Target, a CBS domain-containing protein from Gammaproteobacteria (possibly a single domain of it): MKPQKIPTLAGTLTPFPFQVDCETSISEARDIMNKHDIRHLIVMENRDIAGIITDRDLHHHAALYGGKPDDSLTVKDIYNTNIVVADIHDPLDKVLESMAERHIGSVVVLNKGELAGIFTTTDACKHFAKFIQENETKQPPDMLA

Starting design, an 86-residue minibinder: MTYEEKLQKAKENGEPYLIEYDGKIFEVTDFAADNKYLRIEAKSIDGKYRLAAKFQIEHDGEDEFLDFVMAFIVDEDGNVVFEEKR

A model of the two together, with the target as the first chain:
């Protein structure tokens, strides 16, 4: 394929991220992140996507409250993060520009109005690393021998 | 045995787990489950396509079965070439 197409979010997002209810305890949210080695959870309030909670949010909360027991607080006490919503078909370059302009580390991605994925700065880094590797123009043949 | 357990056993045995979808054959490359959903990612055997799919986990007594929720297929350029939602 010769012409360069702008990829959509579909090719780079993390599909079908884990979800928690807004009444989920902070301790349980942390446990889910550790168990599955993930840094983000989609926060649901009833049937609606209410926000995103990150490991960074959990660390910041701990610092502010001097190590208060996590059992006394729920995700709804801290998830009040600014979220950006995009569609799975949105062009990646526009999404990246929006994230940079708005200083946002993650984007909720929908398909036909339902949660399809999450796109994070980590996903962007992975894509960019792959892009660089695939577009590396010089591999001296003797380096492989 | 749950679907997650079947997938895990295939992985441990080095056996491909194959799915036919949209006229293509995919090999599962990653999966994760909680008590409500099973999520999978797969790559077509010709290497040209990737699949992401979500299923709702249901039980009929002791038996587990999966209700389709959503899936999409992307090509090598990162564009959606097929998608489906229940």
């Amino acid at each position: 394929m010769k012409p360069q197409k702008i990829p959509t979010l579909a090719g780079t997002l993390t599909p079908f991220p884990f979800q928690v209810d807004c009444e989920t305890s902070i301790s349980e949210a942390r446990d889910i992140m550790n168990k599955h080695d993930i840094r983000h959870l989609i926060v649901m309030e009833n049937r609606d996507i209410a926000g995103i909670i990150t490991d960074r949010d959990l660390h910041h909360h701990a610092a502010l409250y001097g190590g208060k027991p996590d059992d006394s607080l729920t995700v709804k006490d801290i998830y009040n993060t600014n979220i950006v919503v995009a569609d799975i078909h949105d062009p990646l370059d526009k999404v990246l520009e929006s994230m940079a302009e708005r200083h946002i580390g993650s984007v909720v991605v929908l398909n036909k109005g339902e949660l399809a994925g999450i796109f994070t700065t980590t996903d962007a880094c992975k894509h960019f690393a792959k892009f660089i590797q695939e577009n590396e123009t010089k591999q001296p043949p003797d380096m492989l021998a | 045995m749950t679907y997650e357990e079947k997938l895990q056993k295939a992985k441990e045995n080095g056996e491909p787990y194959l799915i036919e979808y949209d006229g293509k054959i995919f090999e599962v490359t990653d999966f994760a489950a909680d008590n409500k959903y099973l999520r999978i990612e797969a790559k077509s055997i010709d290497g040209k396509y990737r699949l992401a799919a979500k299923f709702q986990i249901e039980h009929d007594g002791e038996d587990e079965f999966l209700d389709f929720v959503m899936a999409f297929i992307v090509d090598e350029d990162g564009n959606v070439v097929f998608e489906e939602k229940r």

The site combined target loops bearing Pro15, Phe16, Phe18, Ile88, His89 and Lys112 with helical Ala10 and Gly11 and the strand residues Gln19, Asn111 and Glu114. The starting binder met it mainly with a row of strands, placing Ala32 against Phe18, and Arg39, Ala52, Lys54, Met70 and Phe72 around Phe16. Binder Gly78 hydrogen-bonded through its backbone to target Thr8, while binder Glu83 and Lys85 made polar contacts with the stretch from Asn111 to Glu114.

All structures and effects described here were computed from models of the interface, and none was measured. Each variant was compared with the parent sequence, the best design up to that point.

Changing valine 74 to serine gave a poorer predicted binder. Both side chains, on the binder's fifth strand, lay against target Ala10. Binder Arg50 gained hydrogen bonds to the target backbone at Ala10 and Leu13, while binder Lys85 lost its hold on target Lys112. A hydroxyl may be a poor partner for the nonpolar methyl group of Ala10.

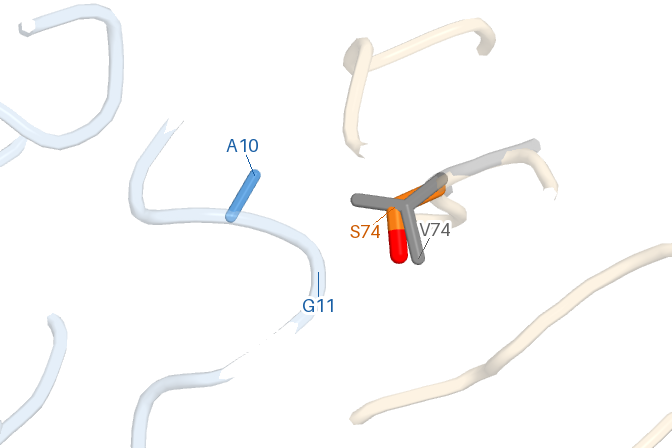
Valine 74 to serine near target Ala10 and Gly11, with the old side chain in gray, the new one in orange and target residues in blue. Throughout, dashed lines are the polar contacts of just the one model drawn; only those that persist from model to model count as bonds in the text.

A variant combining aspartate 34 to leucine, phenylalanine 72 to tyrosine and aspartate 77 to asparagine was disfavored by the calculation. Leu34 reached target Phe18 and Ile32, Tyr72 kept the contacts with target Phe16 and Ile88, and loop position 77 still only grazed target Pro7. Placing the tyrosine hydroxyl in nonpolar surroundings could have been costly, but no single substitution could be held responsible.

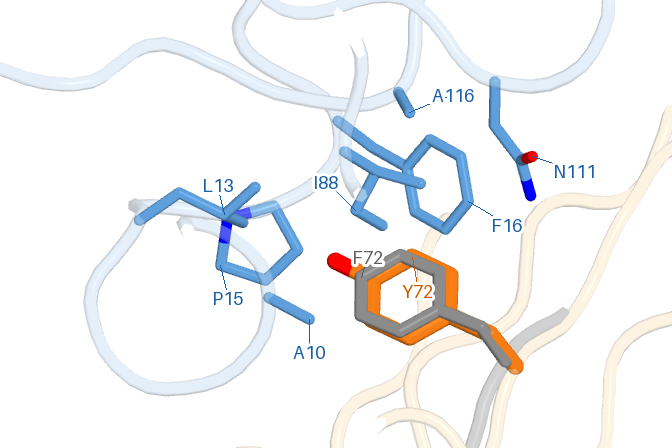
Phenylalanine 72 to tyrosine, with target residues including Ala10, Phe16 and Ile88.

Substituting alanine 33 to leucine left predicted binding about the same. This second-strand position made only glancing contact with target Phe18 and His36 before and after, so the larger side chain apparently found little extra surface to cover.

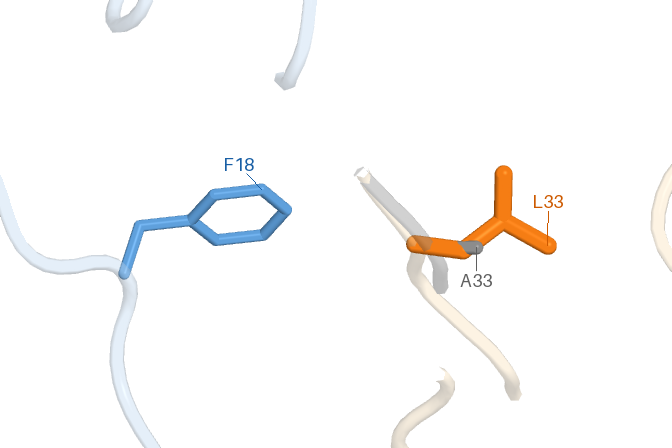
Alanine 33 to leucine beside target Phe18.

The valine 74 to methionine variant was a much poorer predicted binder. Methionine still touched target Ala10, and binder Asp77 even gained a salt bridge with target Lys5, so the contacts did not explain the decline. The long, flexible side chain may have fitted badly so close to the target helix.

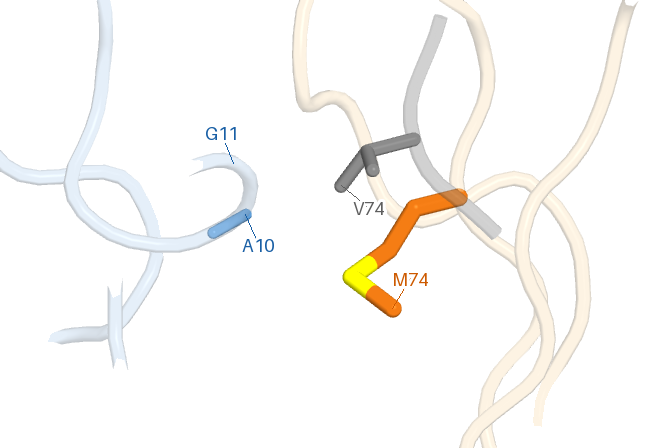
Valine 74 to methionine near target Ala10 and Gly11.

Together, alanine 32 to threonine, alanine 33 to glycine and aspartate 34 to leucine were disfavored. Thr32 and Leu34 both rested on target Phe18, while Gly33 stayed peripheral. Binder Arg39 gained a hydrogen bond to the backbone of target Pro15 but lost contact with Phe18, and binder Lys85 let go of target Lys112. Leu34 had now appeared in two disfavored variants, though never alone, and glycine might also have destabilized the strand.

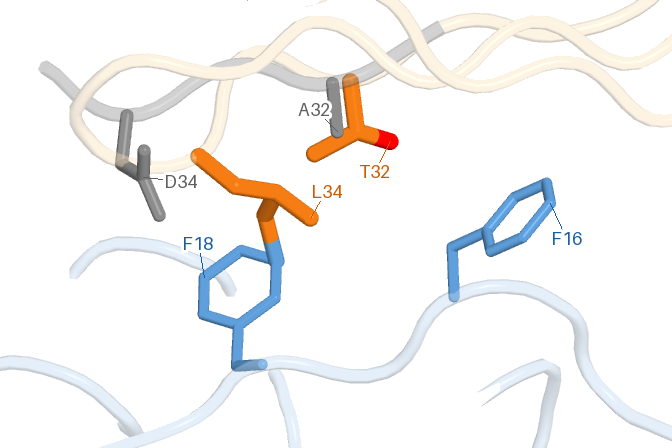
Aspartate 34 to leucine and alanine 32 to threonine, with target Phe16 and Phe18.

Combining lysine 54 to glycine, phenylalanine 72 to methionine and valine 80 to isoleucine produced a far poorer predicted binder, which could not be placed reliably on the target. In the parent sequence, Lys54 had touched target Phe16 and hydrogen-bonded to Gln19, Phe72 had spanned Phe16 and Ile88, and Val80 had met His89. Removing one side chain beside Phe16 and an aromatic ring on another plausibly undermined the interface, although the effects could not be separated.

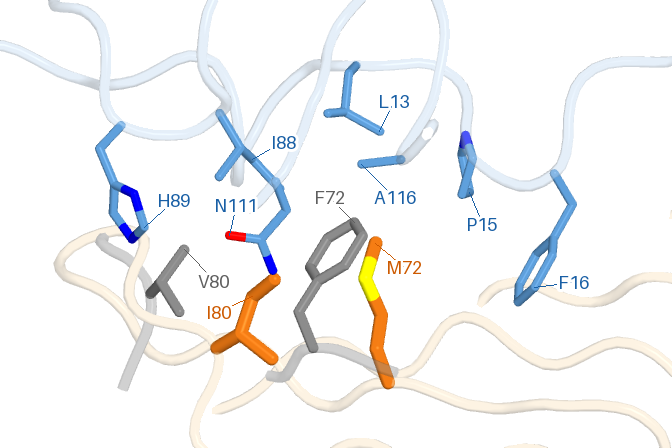
Phenylalanine 72 to methionine and valine 80 to isoleucine, with target residues including Phe16, Ile88 and His89.

The calculation was essentially indifferent to aspartate 34 to glycine. Either residue in this loop only brushed target Phe18. Binder Arg39 lost its hydrogen bond to the target Phe16 backbone and its contact with Phe18, and binder Lys85 no longer lay against target Lys112, suggesting that these interactions were not decisive.

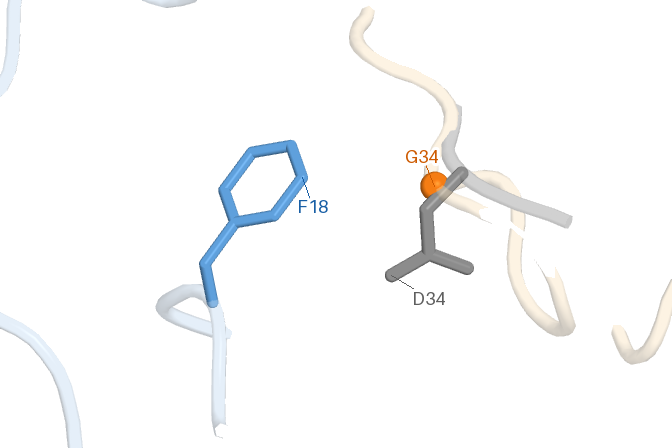
Aspartate 34 to glycine beside target Phe18.

Valine 74 to alanine was neither favored nor disfavored. Alanine kept the contact with target Ala10, which binder Phe72 now also reached. Binder Arg50 shifted its backbone hydrogen bonding from target Gly11 to Ala10 and Leu13, and binder Lys85 parted from target Lys112. Much the same rearrangement had accompanied serine, so it probably did not explain that earlier penalty. Position 74 instead appeared to need a small, nonpolar side chain.

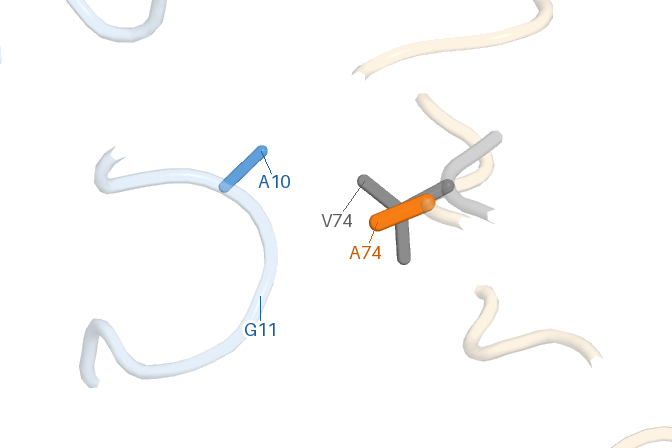
Valine 74 to alanine near target Ala10 and Gly11.

Changing alanine 32 to lysine gave a better predicted binder. From the second strand, alanine had reached only target Phe18, whereas lysine lay against both Phe18 and Ile38. No new salt bridge appeared, so the benefit probably came from the hydrocarbon portion of lysine covering more nonpolar surface. This variant became the parent sequence.

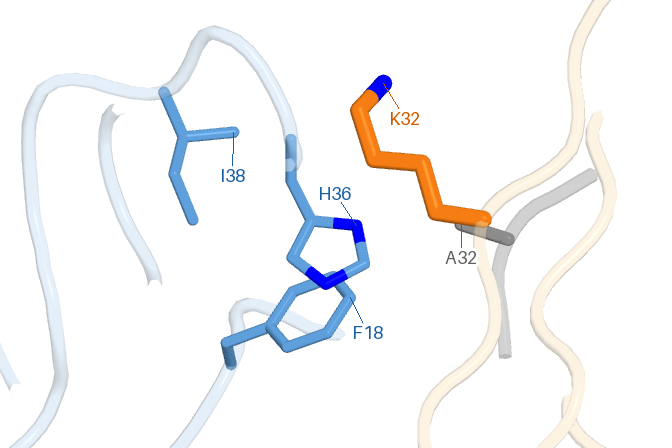
Alanine 32 to lysine, with target Phe18, His36 and Ile38.

Phenylalanine 72 to serine was strongly disfavored, and no dependable binding arrangement was found. The ring, on the fifth strand, had bridged target Phe16 and Ile88, which a small polar side chain could hardly do. Made alone, this substitution pointed to Phe72 as a hydrophobic anchor.

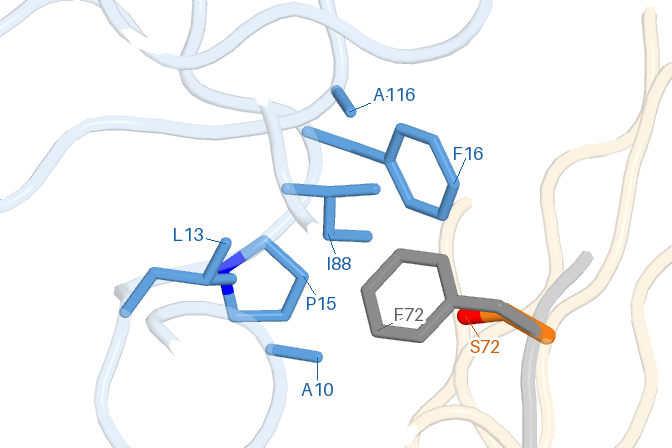
Phenylalanine 72 to serine, overlaid on the parent sequence's pose, with target residues including Phe16 and Ile88.

With glutamate 83 to arginine, the design became a much poorer predicted binder. Glutamate, on the sixth strand, had hydrogen-bonded to target His89 and Asn111. Arginine lost those bonds and brought a positive charge close to target Lys112, a likely source of repulsion. The backbone-to-backbone hydrogen bond between binder Gly78 and target Thr8 also disappeared.

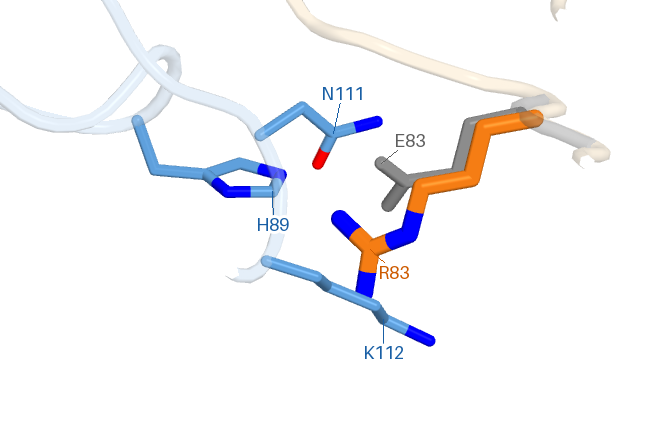
Glutamate 83 to arginine, with target His89, Asn111 and Lys112.

Arginine 50 to lysine made little difference to predicted binding. On the fourth strand, lysine preserved the hydrogen bond to the backbone of target Gly11, but no longer nestled against that residue and sat near the like-charged target Lys130. Neither change appeared to matter much.

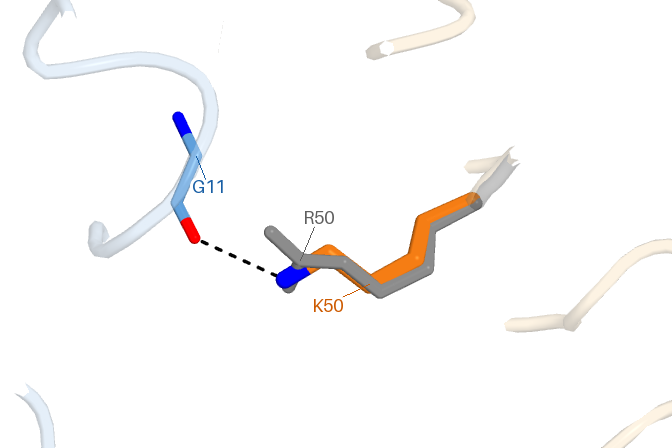
Arginine 50 to lysine beside target Gly11.

The combination of alanine 33 to valine, arginine 50 to leucine and glutamate 83 to asparagine was favored by the calculation. Val33 remained at the margin of target Phe18 and His36, and Leu50 gave up the hydrogen bond to target Gly11, scarcely reaching it. Asn83 lost the bond to target His89 but kept that to Asn111 and settled against Lys112, where a short neutral amide would avoid the repulsion inferred for arginine. Binder Phe72 and Val80 gained contacts with target Ala10 and Ile88, respectively, while binder Ala52 lost target Phe16. The gain could not be assigned to one substitution, and all three were carried into the new parent sequence.

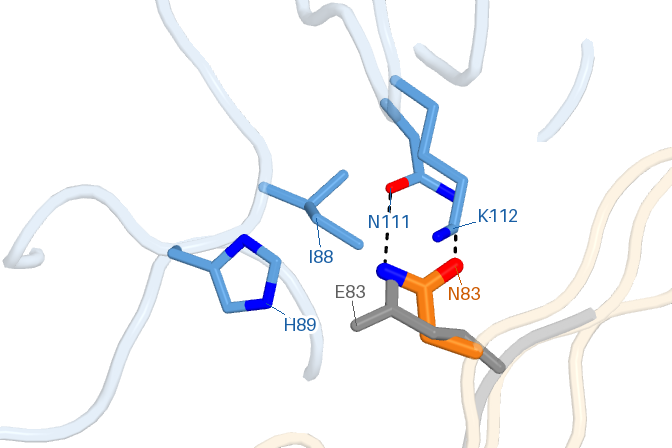
Glutamate 83 to asparagine, with target Ile88, His89, Asn111 and Lys112.

A variant carrying lysine 32 to arginine, glutamate 41 to methionine and lysine 85 to glutamate was heavily disfavored. Arg32 kept target Phe18 and hydrogen-bonded to the Phe16 backbone, but lost Ile38. Met41 lay against target Pro15 as glutamate had. Glu85 retained target Lys112 but lost Glu114, whose negative charge it now shared. Binder Ala52 regained target Phe16, while binder Arg39, Phe72 and Asn83 lost target Phe18, Phe16 and Lys112, respectively. Any of these losses might have contributed.

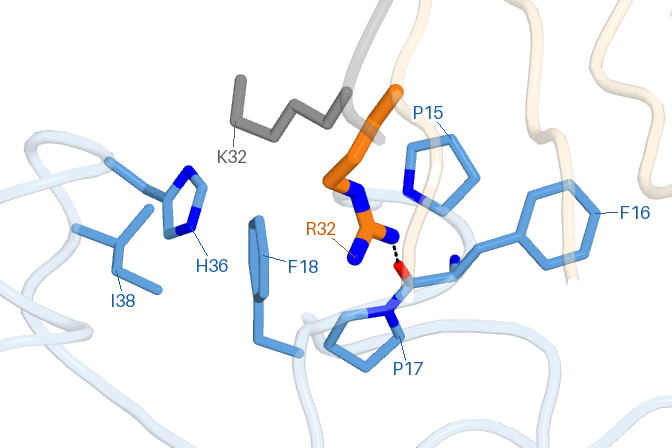
Lysine 32 to arginine, with target residues including Phe16, Phe18 and Ile38.

Aspartate 77 to methionine yielded a comparable predicted binder. Both residues merely skimmed target Pro7, consistent with a loop position at the rim where neither charge nor nonpolar bulk counted for much.

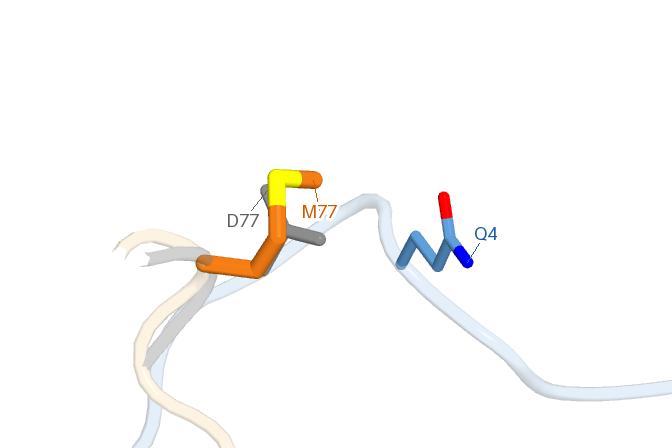
Aspartate 77 to methionine near target Gln4.

Methionine 70 to leucine, phenylalanine 72 to glutamate and lysine 85 to arginine together made a far poorer predicted binder, whose position on the target was uncertain. In the parent sequence, Met70 had contacted target Phe16, Asn111 and Ala116, Phe72 had covered Ala10, Phe16 and Ile88, and Lys85 had met Lys112 and Glu114. Given the result with serine at position 72, a carboxylate in this nonpolar patch was the likeliest cause, though it was not tested alone.

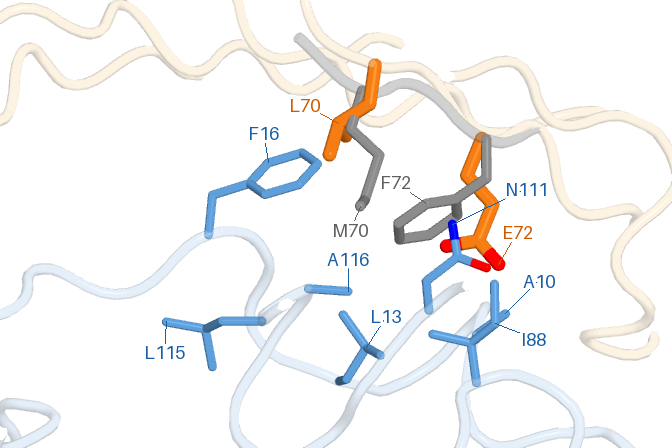
Phenylalanine 72 to glutamate and methionine 70 to leucine, overlaid on the parent sequence's pose, with target residues including Phe16, Ile88 and Ala116.

The best design overall carried Lys32, Val33, Leu50 and Asn83. It was a far better predicted binder than the starting design, and its interface was modelled with confidence.

Final design: MTYEEKLQKAKENGEPYLIEYDGKIFEVTDFKVDNKYLRIEAKSIDGKYLLAAKFQIEHDGEDEFLDFVMAFIVDEDGNVVFNEKR

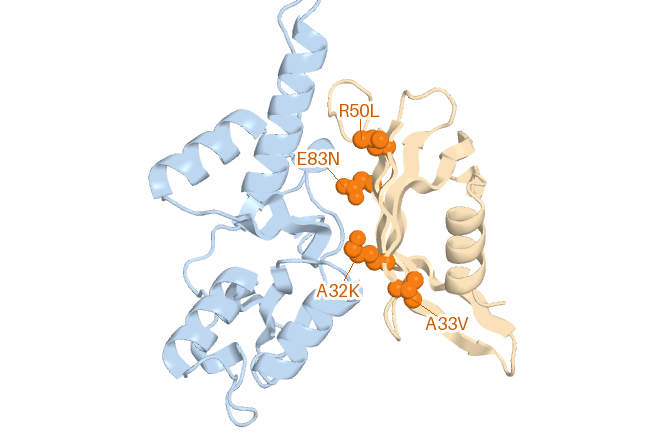
The whole final complex, with the target in pale blue, the binder in pale orange and side chains that differ from the start as orange spheres.

Overall, the predictions favored a binder that covered the target's nonpolar surface at Phe16, Phe18 and Ile88. Phenylalanine at binder position 72 was central, and every variant replacing it was disfavored. Arg39, Ala52, Lys54 and Met70 surrounded target Pro15 and Phe16, and the Gly78 backbone bonded to target Thr8, although none of these binder residues was varied alone. At position 32, the calculation favored lysine, long enough to span target Phe18 and Ile38. Position 74, facing target Ala10, suited small nonpolar valine or alanine. Position 83 accommodated asparagine or glutamate, each able to hydrogen-bond to target Asn111, with asparagine in the best design. Binder positions 33, 34, 50 and 77 tolerated the single substitutions tried.

The predictions argued against a small polar or charged residue at position 72, a hydroxyl or a long side chain at position 74, and a positive charge at position 83 beside target Lys112. More tentatively, they also argued against an acidic residue at position 85 near target Glu114.